Scientist: An arginine projects from a strand of our target, a bacterial transposase IS200-like domain-containing protein, toward a 69-residue minibinder.

The target sequence is: MPNGPRLLLENVCYHIITRGNQRQLVFKDLKDYQEYLDRLRKYKKKYDFLLYGYCLMPNHVHMVGEITPASNLSAFMRALLRSYTAYFNRKYKKEGHLWQGRFKSKIIIKDRYLFDCINYIEANPIKANMVNNIHEYKWSSYSERVLGETGKERIVNDLTMRDEGTVS

The starting binder is: MPYTKDDLRRLYDEHRDEWYELRRKFKERFGVFFDDDWDDDNELDNALFWIAKKYMGFDSYAEFLEWLR

This is the structural model for those sequences.
Amino acid sequence: MPNGPRLLLENVCYHIITRGNQRQLVFKDLKDYQEYLDRLRKYKKKYDFLLYGYCLMPNHVHMVGEITPASNLSAFMRALLRSYTAYFNRKYKKEGHLWQGRFKSKIIIKDRYLFDCINYIEANPIKANMVNNIHEYKWSSYSERVLGETGKERIVNDLTMRDEGTVS
Amino acid sequence: MPYTKDDLRRLYDEHRDEWYELRRKFKERFGVFFDDDWDDDNELDNALFWIAKKYMGFDSYAEFLEWLR
Repeated sequence: MPNGPRLLLENVCYHIITRGNQRQLVFKDLKDYQEYLDRLRKYKKKYDFLLYGYCLMPNHVHMVGEITPASNLSAFMRALLRSYTAYFNRKYKKEGHLWQGRFKSKIIIKDRYLFDCINYIEANPIKANMVNNIHEYKWSSYSERVLGETGKERIVNDLTMRDEGTVS
Repeated sequence: MPYTKDDLRRLYDEHRDEWYELRRKFKERFGVFFDDDWDDDNELDNALFWIAKKYMGFDSYAEFLEWLR
């Protein structure tokens, strides 16, 4: 007989937030955004992290996704953040920690809140008054997820769950 | 740039009711994700940029954050 609460918790997503130390920018030019996304793509494959949404703000990052087992979340995030930090520090001749502390994560019940969490994440550029419409911000998952931009290397996993079936 | 951080603070105090109305609308739509400890810190940066963009001629969030730092 499976454990009820434990099995339900394995159907969870993580809302992940990282922020630059002392409010510093973590992305200063277009190349920086691209370098982060390249590393995100690499490490999500390596650790089997399913990425459902993201937004790269100039001084912080939101992501939502899932990974099994839950202990792999820390390994995935450490690899991603260390790799990007090495790039950033080399480019800008900086030392030390780019990111404030460890990443923060919140558990999201996938069946109930995932879509709303993605919408929240992708609305952050509107919340910050950077754009008037979500589609105007280039560094969020909205372009791939909603506008269907194809022919490029995909980074976002489909969040559609088959009725009574399979998550793909 | 002729504006100072004291100008930003004064403009925020003068115009913050407009900001609170925008915040209320956003919170009404996304409230379940809004009230964690972490979002409060970002809300200050968002409020300050909203003021800076509207009253101080900033066009770029990144430029503003560099100026603020």

Colleague: That is the target's R19, which lies with its H60 against the binder's second helix. Structures and outcomes alike are computed here, so a prediction, not a measurement, decides each verdict. Each trial replaces binder residues and is compared with the incumbent, the best design so far.

Scientist: The first trial is W50F, in the second helix, where tryptophan rests against the target's N129. How would you describe its impact on binding?

Colleague: Positive, the prediction says, so it becomes the incumbent. Phenylalanine only grazes N129, and binder D39 and F49 lose contacts with target Y120 and M130, respectively. The contacts don't explain the gain.

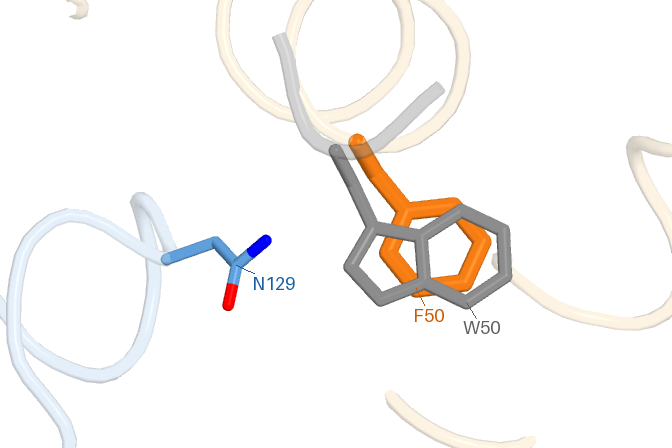
W50F beside target N129, with the old side chain gray, the new one orange and the target blue. These views use one predicted model apiece and draw its polar contacts as dashes; the text goes by what most predictions agree on, which may be fewer bonds.

Scientist: Binder F49 touches target N129, while L65, in the third helix, touches target L25 and N59. Is F49L with L65N favourable?

Colleague: No, it is predicted to be very unfavourable, and the incumbent stays. The binder cannot be placed reliably. Lost hydrophobic packing is plausible, but either replacement could be responsible.

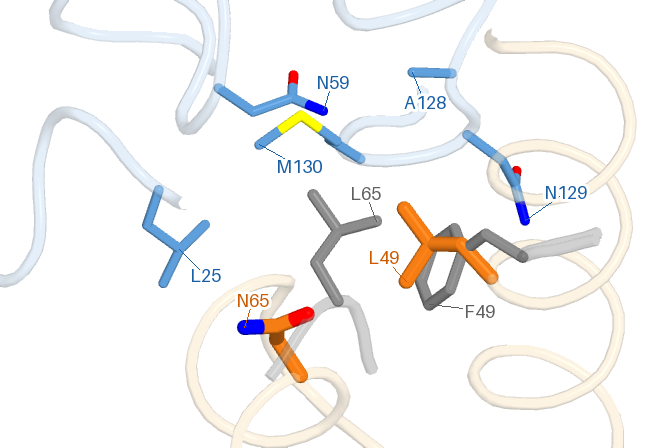
F49L and L65N with target L25, N59, A128, N129 and M130.

Scientist: Binder R29 has no lasting target contact, and N42 lies against target H60. Does R29K with N42R sacrifice binding strength?

Colleague: Yes, predicted strength drops, so neither is kept. R42 hydrogen-bonds to target H60 and H62 but brings positive charge near R19, and neighbouring binder residues lose contacts. Repulsion may outweigh the new bonds, though N42R isn't tested alone.

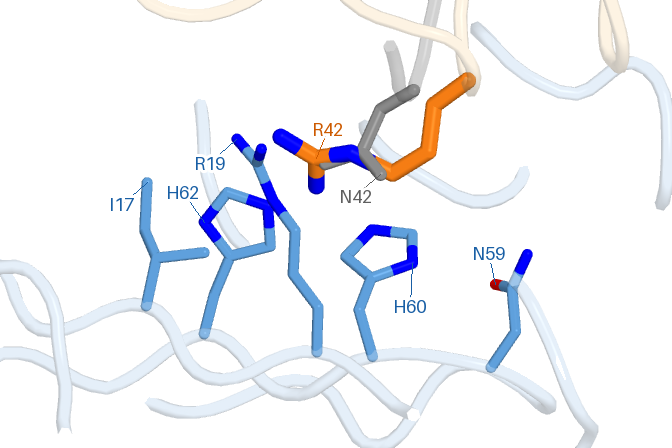
N42R with target R19, H60 and H62.

Scientist: In the first helix, F26 sits against target Y120, A123 and K127. Binder K53 hydrogen-bonds to the backbone of target N129. How would you classify F26H with K53T?

Colleague: Strongly detrimental to modelled affinity, and both are discarded. No dependable arrangement emerges. Histidine is more polar than phenylalanine, and threonine may not reach that backbone, but their effects can't be separated.

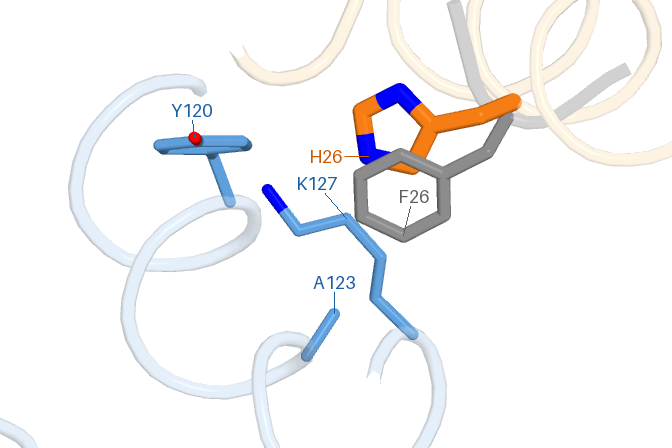
F26H laid onto the earlier design's pose, beside target Y120, A123 and K127.

Scientist: Binder D45 forms a salt bridge with target R23 and a hydrogen bond with N59. Describe the change in affinity from D45F.

Colleague: Predicted affinity falls, so D45 stays. The ring finds no steady partner, and binder E43 loses its salt bridge to target K127. Extra packing by binder F49 and F50 apparently cannot make up for the lost polar contacts.

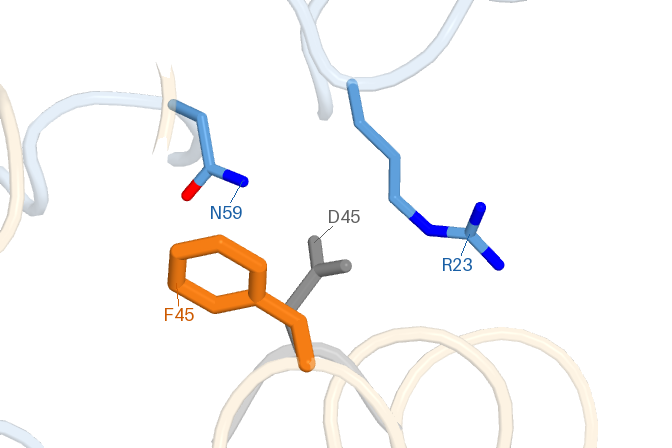
D45F with target R23 and N59.

Scientist: L22, in the first helix, makes no consistent target contact. Does L22F strengthen the binder's hold?

Colleague: Yes, predicted binding is far stronger, and this becomes the incumbent. F22 reaches target K127, binder F30 gains packing against target I126 and I134, and binder N42 hydrogen-bonds to R19. The larger side chain may help seat this helix against the target.

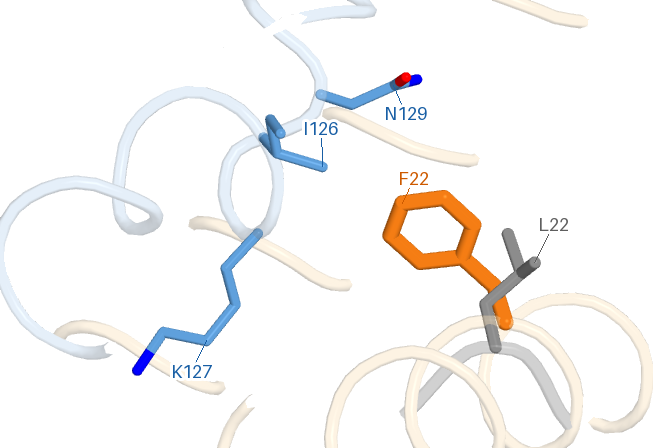
L22F with target I126, K127 and N129.

Scientist: Binder N42 now hydrogen-bonds to target R19 and H60, while L68, in the third helix, has no regular target partner. What is the impact of N42L with L68D?

Colleague: Positive, by the prediction, and both join the incumbent. L42 nestles against R19 and H60, and D68 forms a salt bridge with target R23. Binder D39 gains one with target K104, although F22 leaves K127. Either the nonpolar packing or the charge pairing could account for the gain.

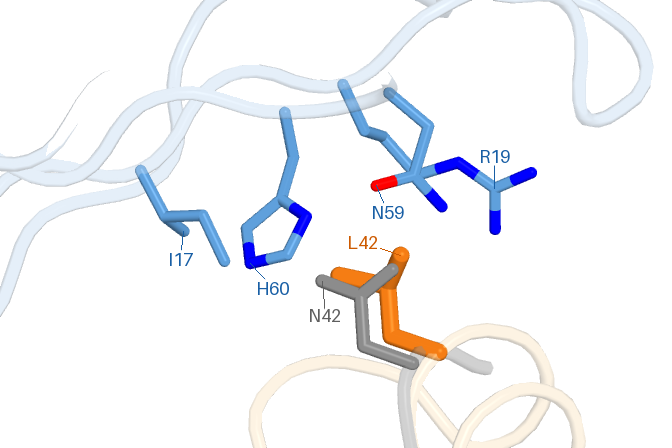
N42L with target I17, R19, N59 and H60.

Scientist: With L42 against target R19 and H60, and D45 bonded to target R23 and N59, could you say whether L42D with D45E is favourable?

Colleague: No, it is computed to be highly unfavourable, and the incumbent stands. There is no trustworthy pose to inspect. One replacement adds charge and the other lengthens an acid, and this trial cannot apportion the loss.

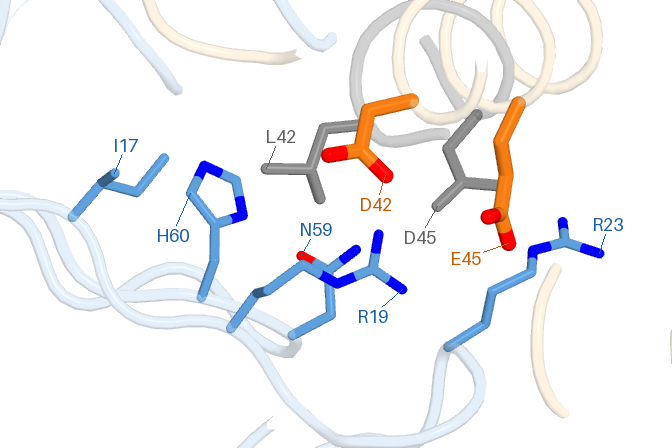
L42D and D45E laid onto the earlier design's pose, beside target R19, R23, N59 and H60.

Scientist: Does L42D alone, replacing that same leucine against R19 and H60, sacrifice strength?

Colleague: Yes, a great deal of predicted strength, so L42 stays. Aspartate makes a salt bridge with R19 and a hydrogen bond with H60, yet binder F30 and F34 lose some packing. Stripping water from the charge may cost more than those bonds repay. This replacement could suffice to explain the previous trial.

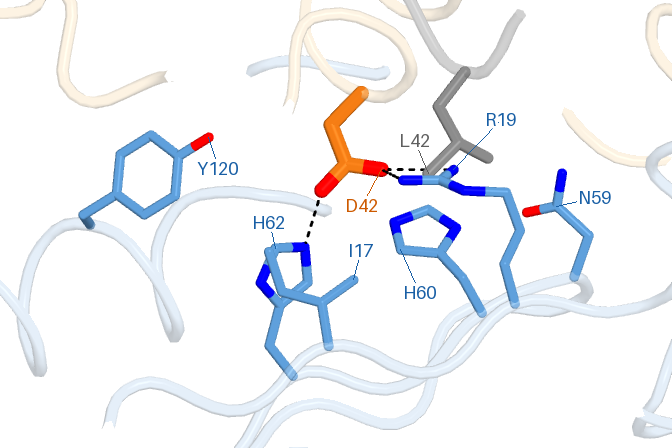
L42D with target I17, R19, H60 and H62.

Scientist: Next door, binder D41 has a salt bridge to target R19. Is D41N enhancing, neutral or detrimental?

Colleague: Neutral for predicted affinity, and it isn't adopted. Asparagine hardly meets R19. The bridge seems dispensable, perhaps because binder D39 also pairs with that arginine.

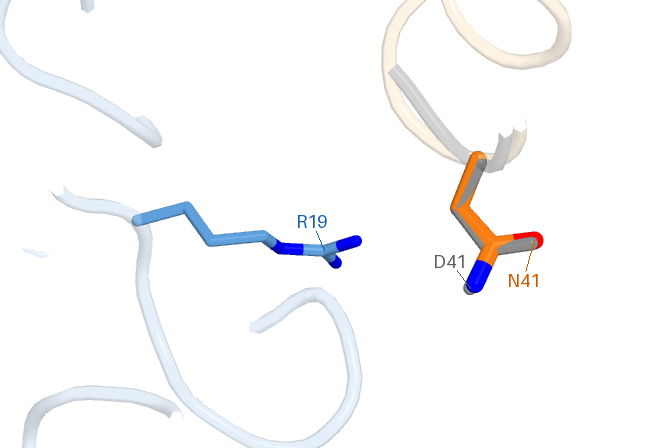
D41N beside target R19.

Scientist: F34, in a binder loop, covers target I108, Y113, D116, C117 and Y120. What happens to affinity with F34A?

Colleague: Predicted affinity holds steady, and the incumbent keeps F34. Alanine merely brushes Y120, but binder F33 moves onto I108, C117 and Y120, which it also covers in the starting design. The neighbouring ring probably compensates.

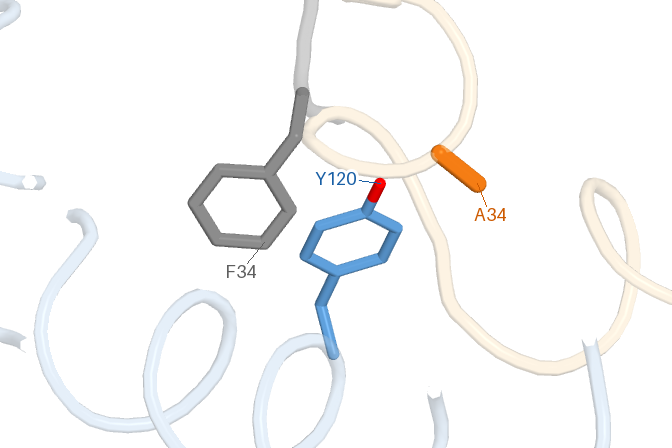
F34A beside target Y120, with the old binder laid onto the new pose.

Scientist: Binder F26 contacts target Y120, A123, I126 and K127, and N46 touches target A128. Does F26Y with N46D strengthen the hold?

Colleague: No, modelled binding weakens, and neither is retained. Y26 keeps its other partners but loses I126. D46 still touches A128 and gains a salt bridge to K127, while the binder's own R23 brings like charge near that lysine. Added polarity or repulsion may be the cost, but neither replacement is isolated.

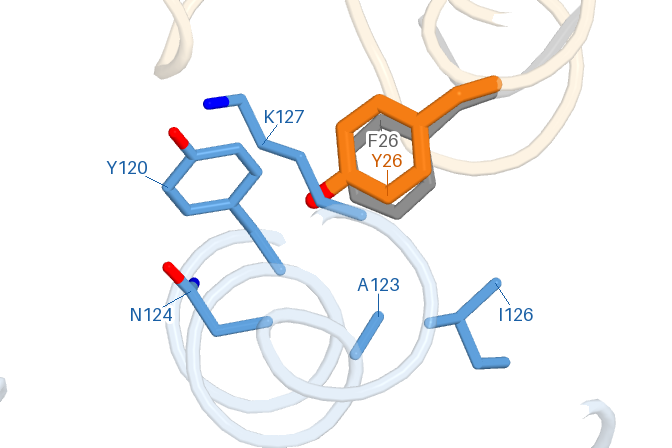
F26Y with target Y120, A123, I126 and K127.

Scientist: In the first helix, F30 leans on target A123, I126 and I134. How would you describe the impact of F30I?

Colleague: Negligible in the prediction, so F30 remains. Isoleucine settles against target Y120 and A123, suggesting that another hydrophobic shape can serve here.

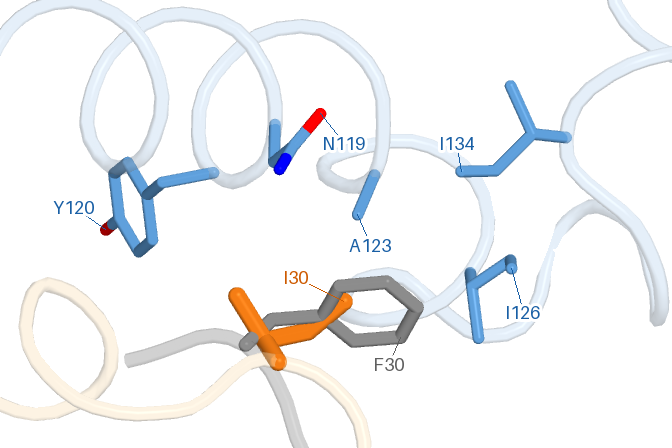
F30I with target Y120, A123, I126 and I134.

Scientist: A62, in the third helix, touches target L25. Is A62F a favourable change?

Colleague: No, it is predicted to be unfavourable, and alanine stays. The ring touches target L25 and K28, but binder R69 loses its hydrogen bond to the backbone of target Q22. The bulk may displace the end of the binder.

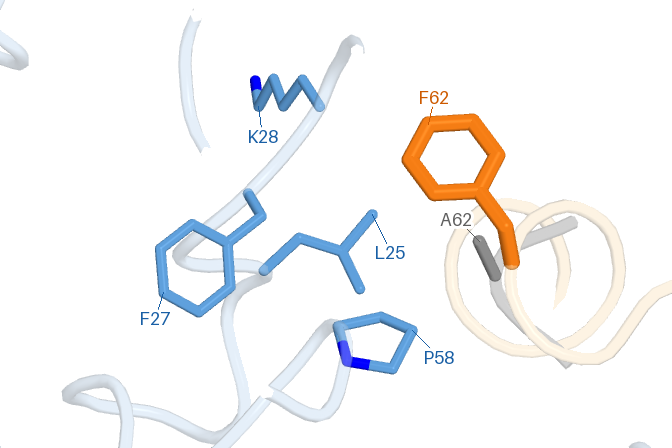
A62F with target L25, F27, K28 and P58.

Scientist: Binder E43 forms a salt bridge with target K127. Does E43I sacrifice binding strength?

Colleague: No, expected strength is preserved, though the incumbent is unchanged. Isoleucine has no stable target contact, while binder D36 gains a hydrogen bond to target Y120. Either that compensates or the bridge contributes little.

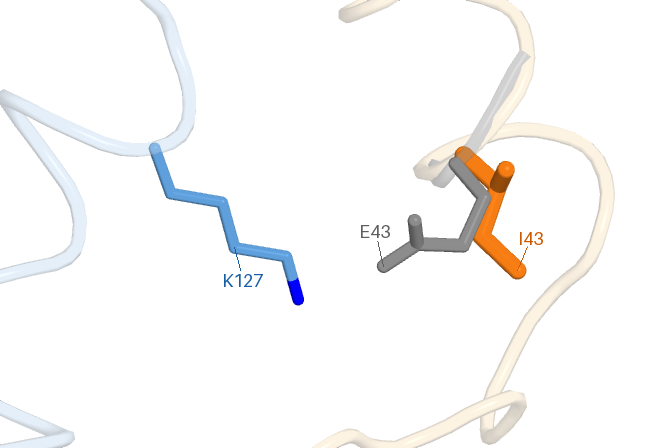
E43I beside target K127.

Scientist: Binder F49 rests on target N129. How would you classify F49Y?

Colleague: Neutral for computed affinity, so F49 is kept. Tyrosine rests on N129 too, and its hydroxyl appears to add little.

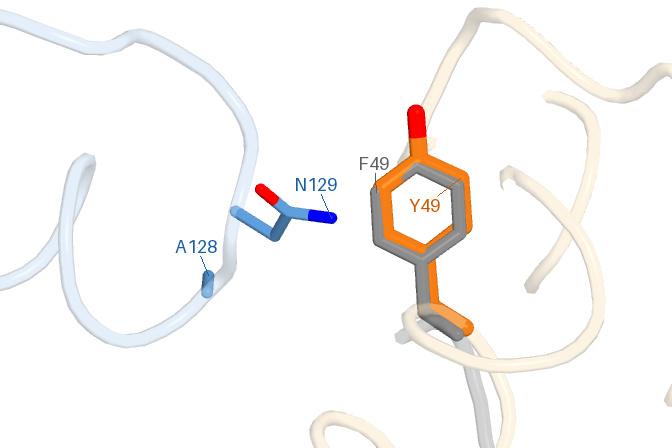
F49Y with target A128 and N129.

Scientist: Which design ranks best overall?

Colleague: The incumbent carrying L22F, N42L, W50F and L68D. It is predicted to bind far better than the start, with a confidently modelled interface.

Its sequence is: MPYTKDDLRRLYDEHRDEWYEFRRKFKERFGVFFDDDWDDDLELDNALFFIAKKYMGFDSYAEFLEWDR

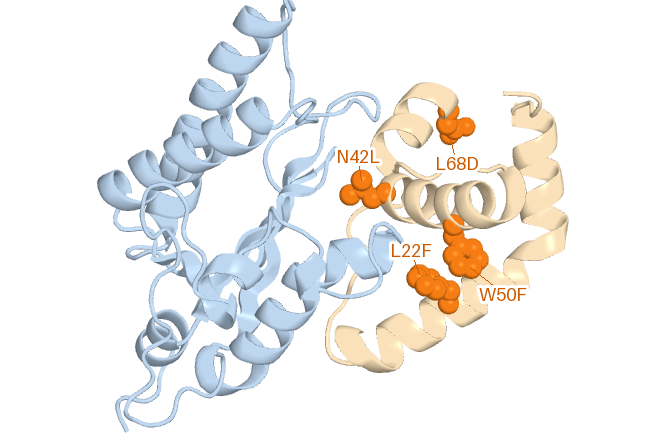
The whole final complex, with the target pale blue, the binder pale orange and the side chains that differ from the start as orange spheres.

Scientist: What does this target want from a binder?

Colleague: The predictions favour hydrophobic cover along the target's stretch from Y120 to N129. Phenylalanine at binder position 22, finally resting on N129, gives the clearest single gain. F26 packs nearby, position 30 accepts phenylalanine or isoleucine, and a ring from either 33 or 34 can cover the patch around target I108. Near N129, position 49 takes phenylalanine or tyrosine, and 50 does better with phenylalanine than tryptophan.

Against target R19 and H60, they favour an uncharged residue at 42, leucine in the best design. Acids suit target R23, with firmer evidence for binder D45 than for D68, while the salt bridges from 41 and 43 are individually dispensable. By target L25, the best design keeps a small A62 and a nonpolar L65. Binder W38 and Y61 also line the interface, though no trial tests them.

The predictions argue against aspartate at 42 and a bulky ring at 45 or 62. Less certainly, because those replacements come in pairs, they also disfavour arginine at 42 and more polar residues at 26 or 65.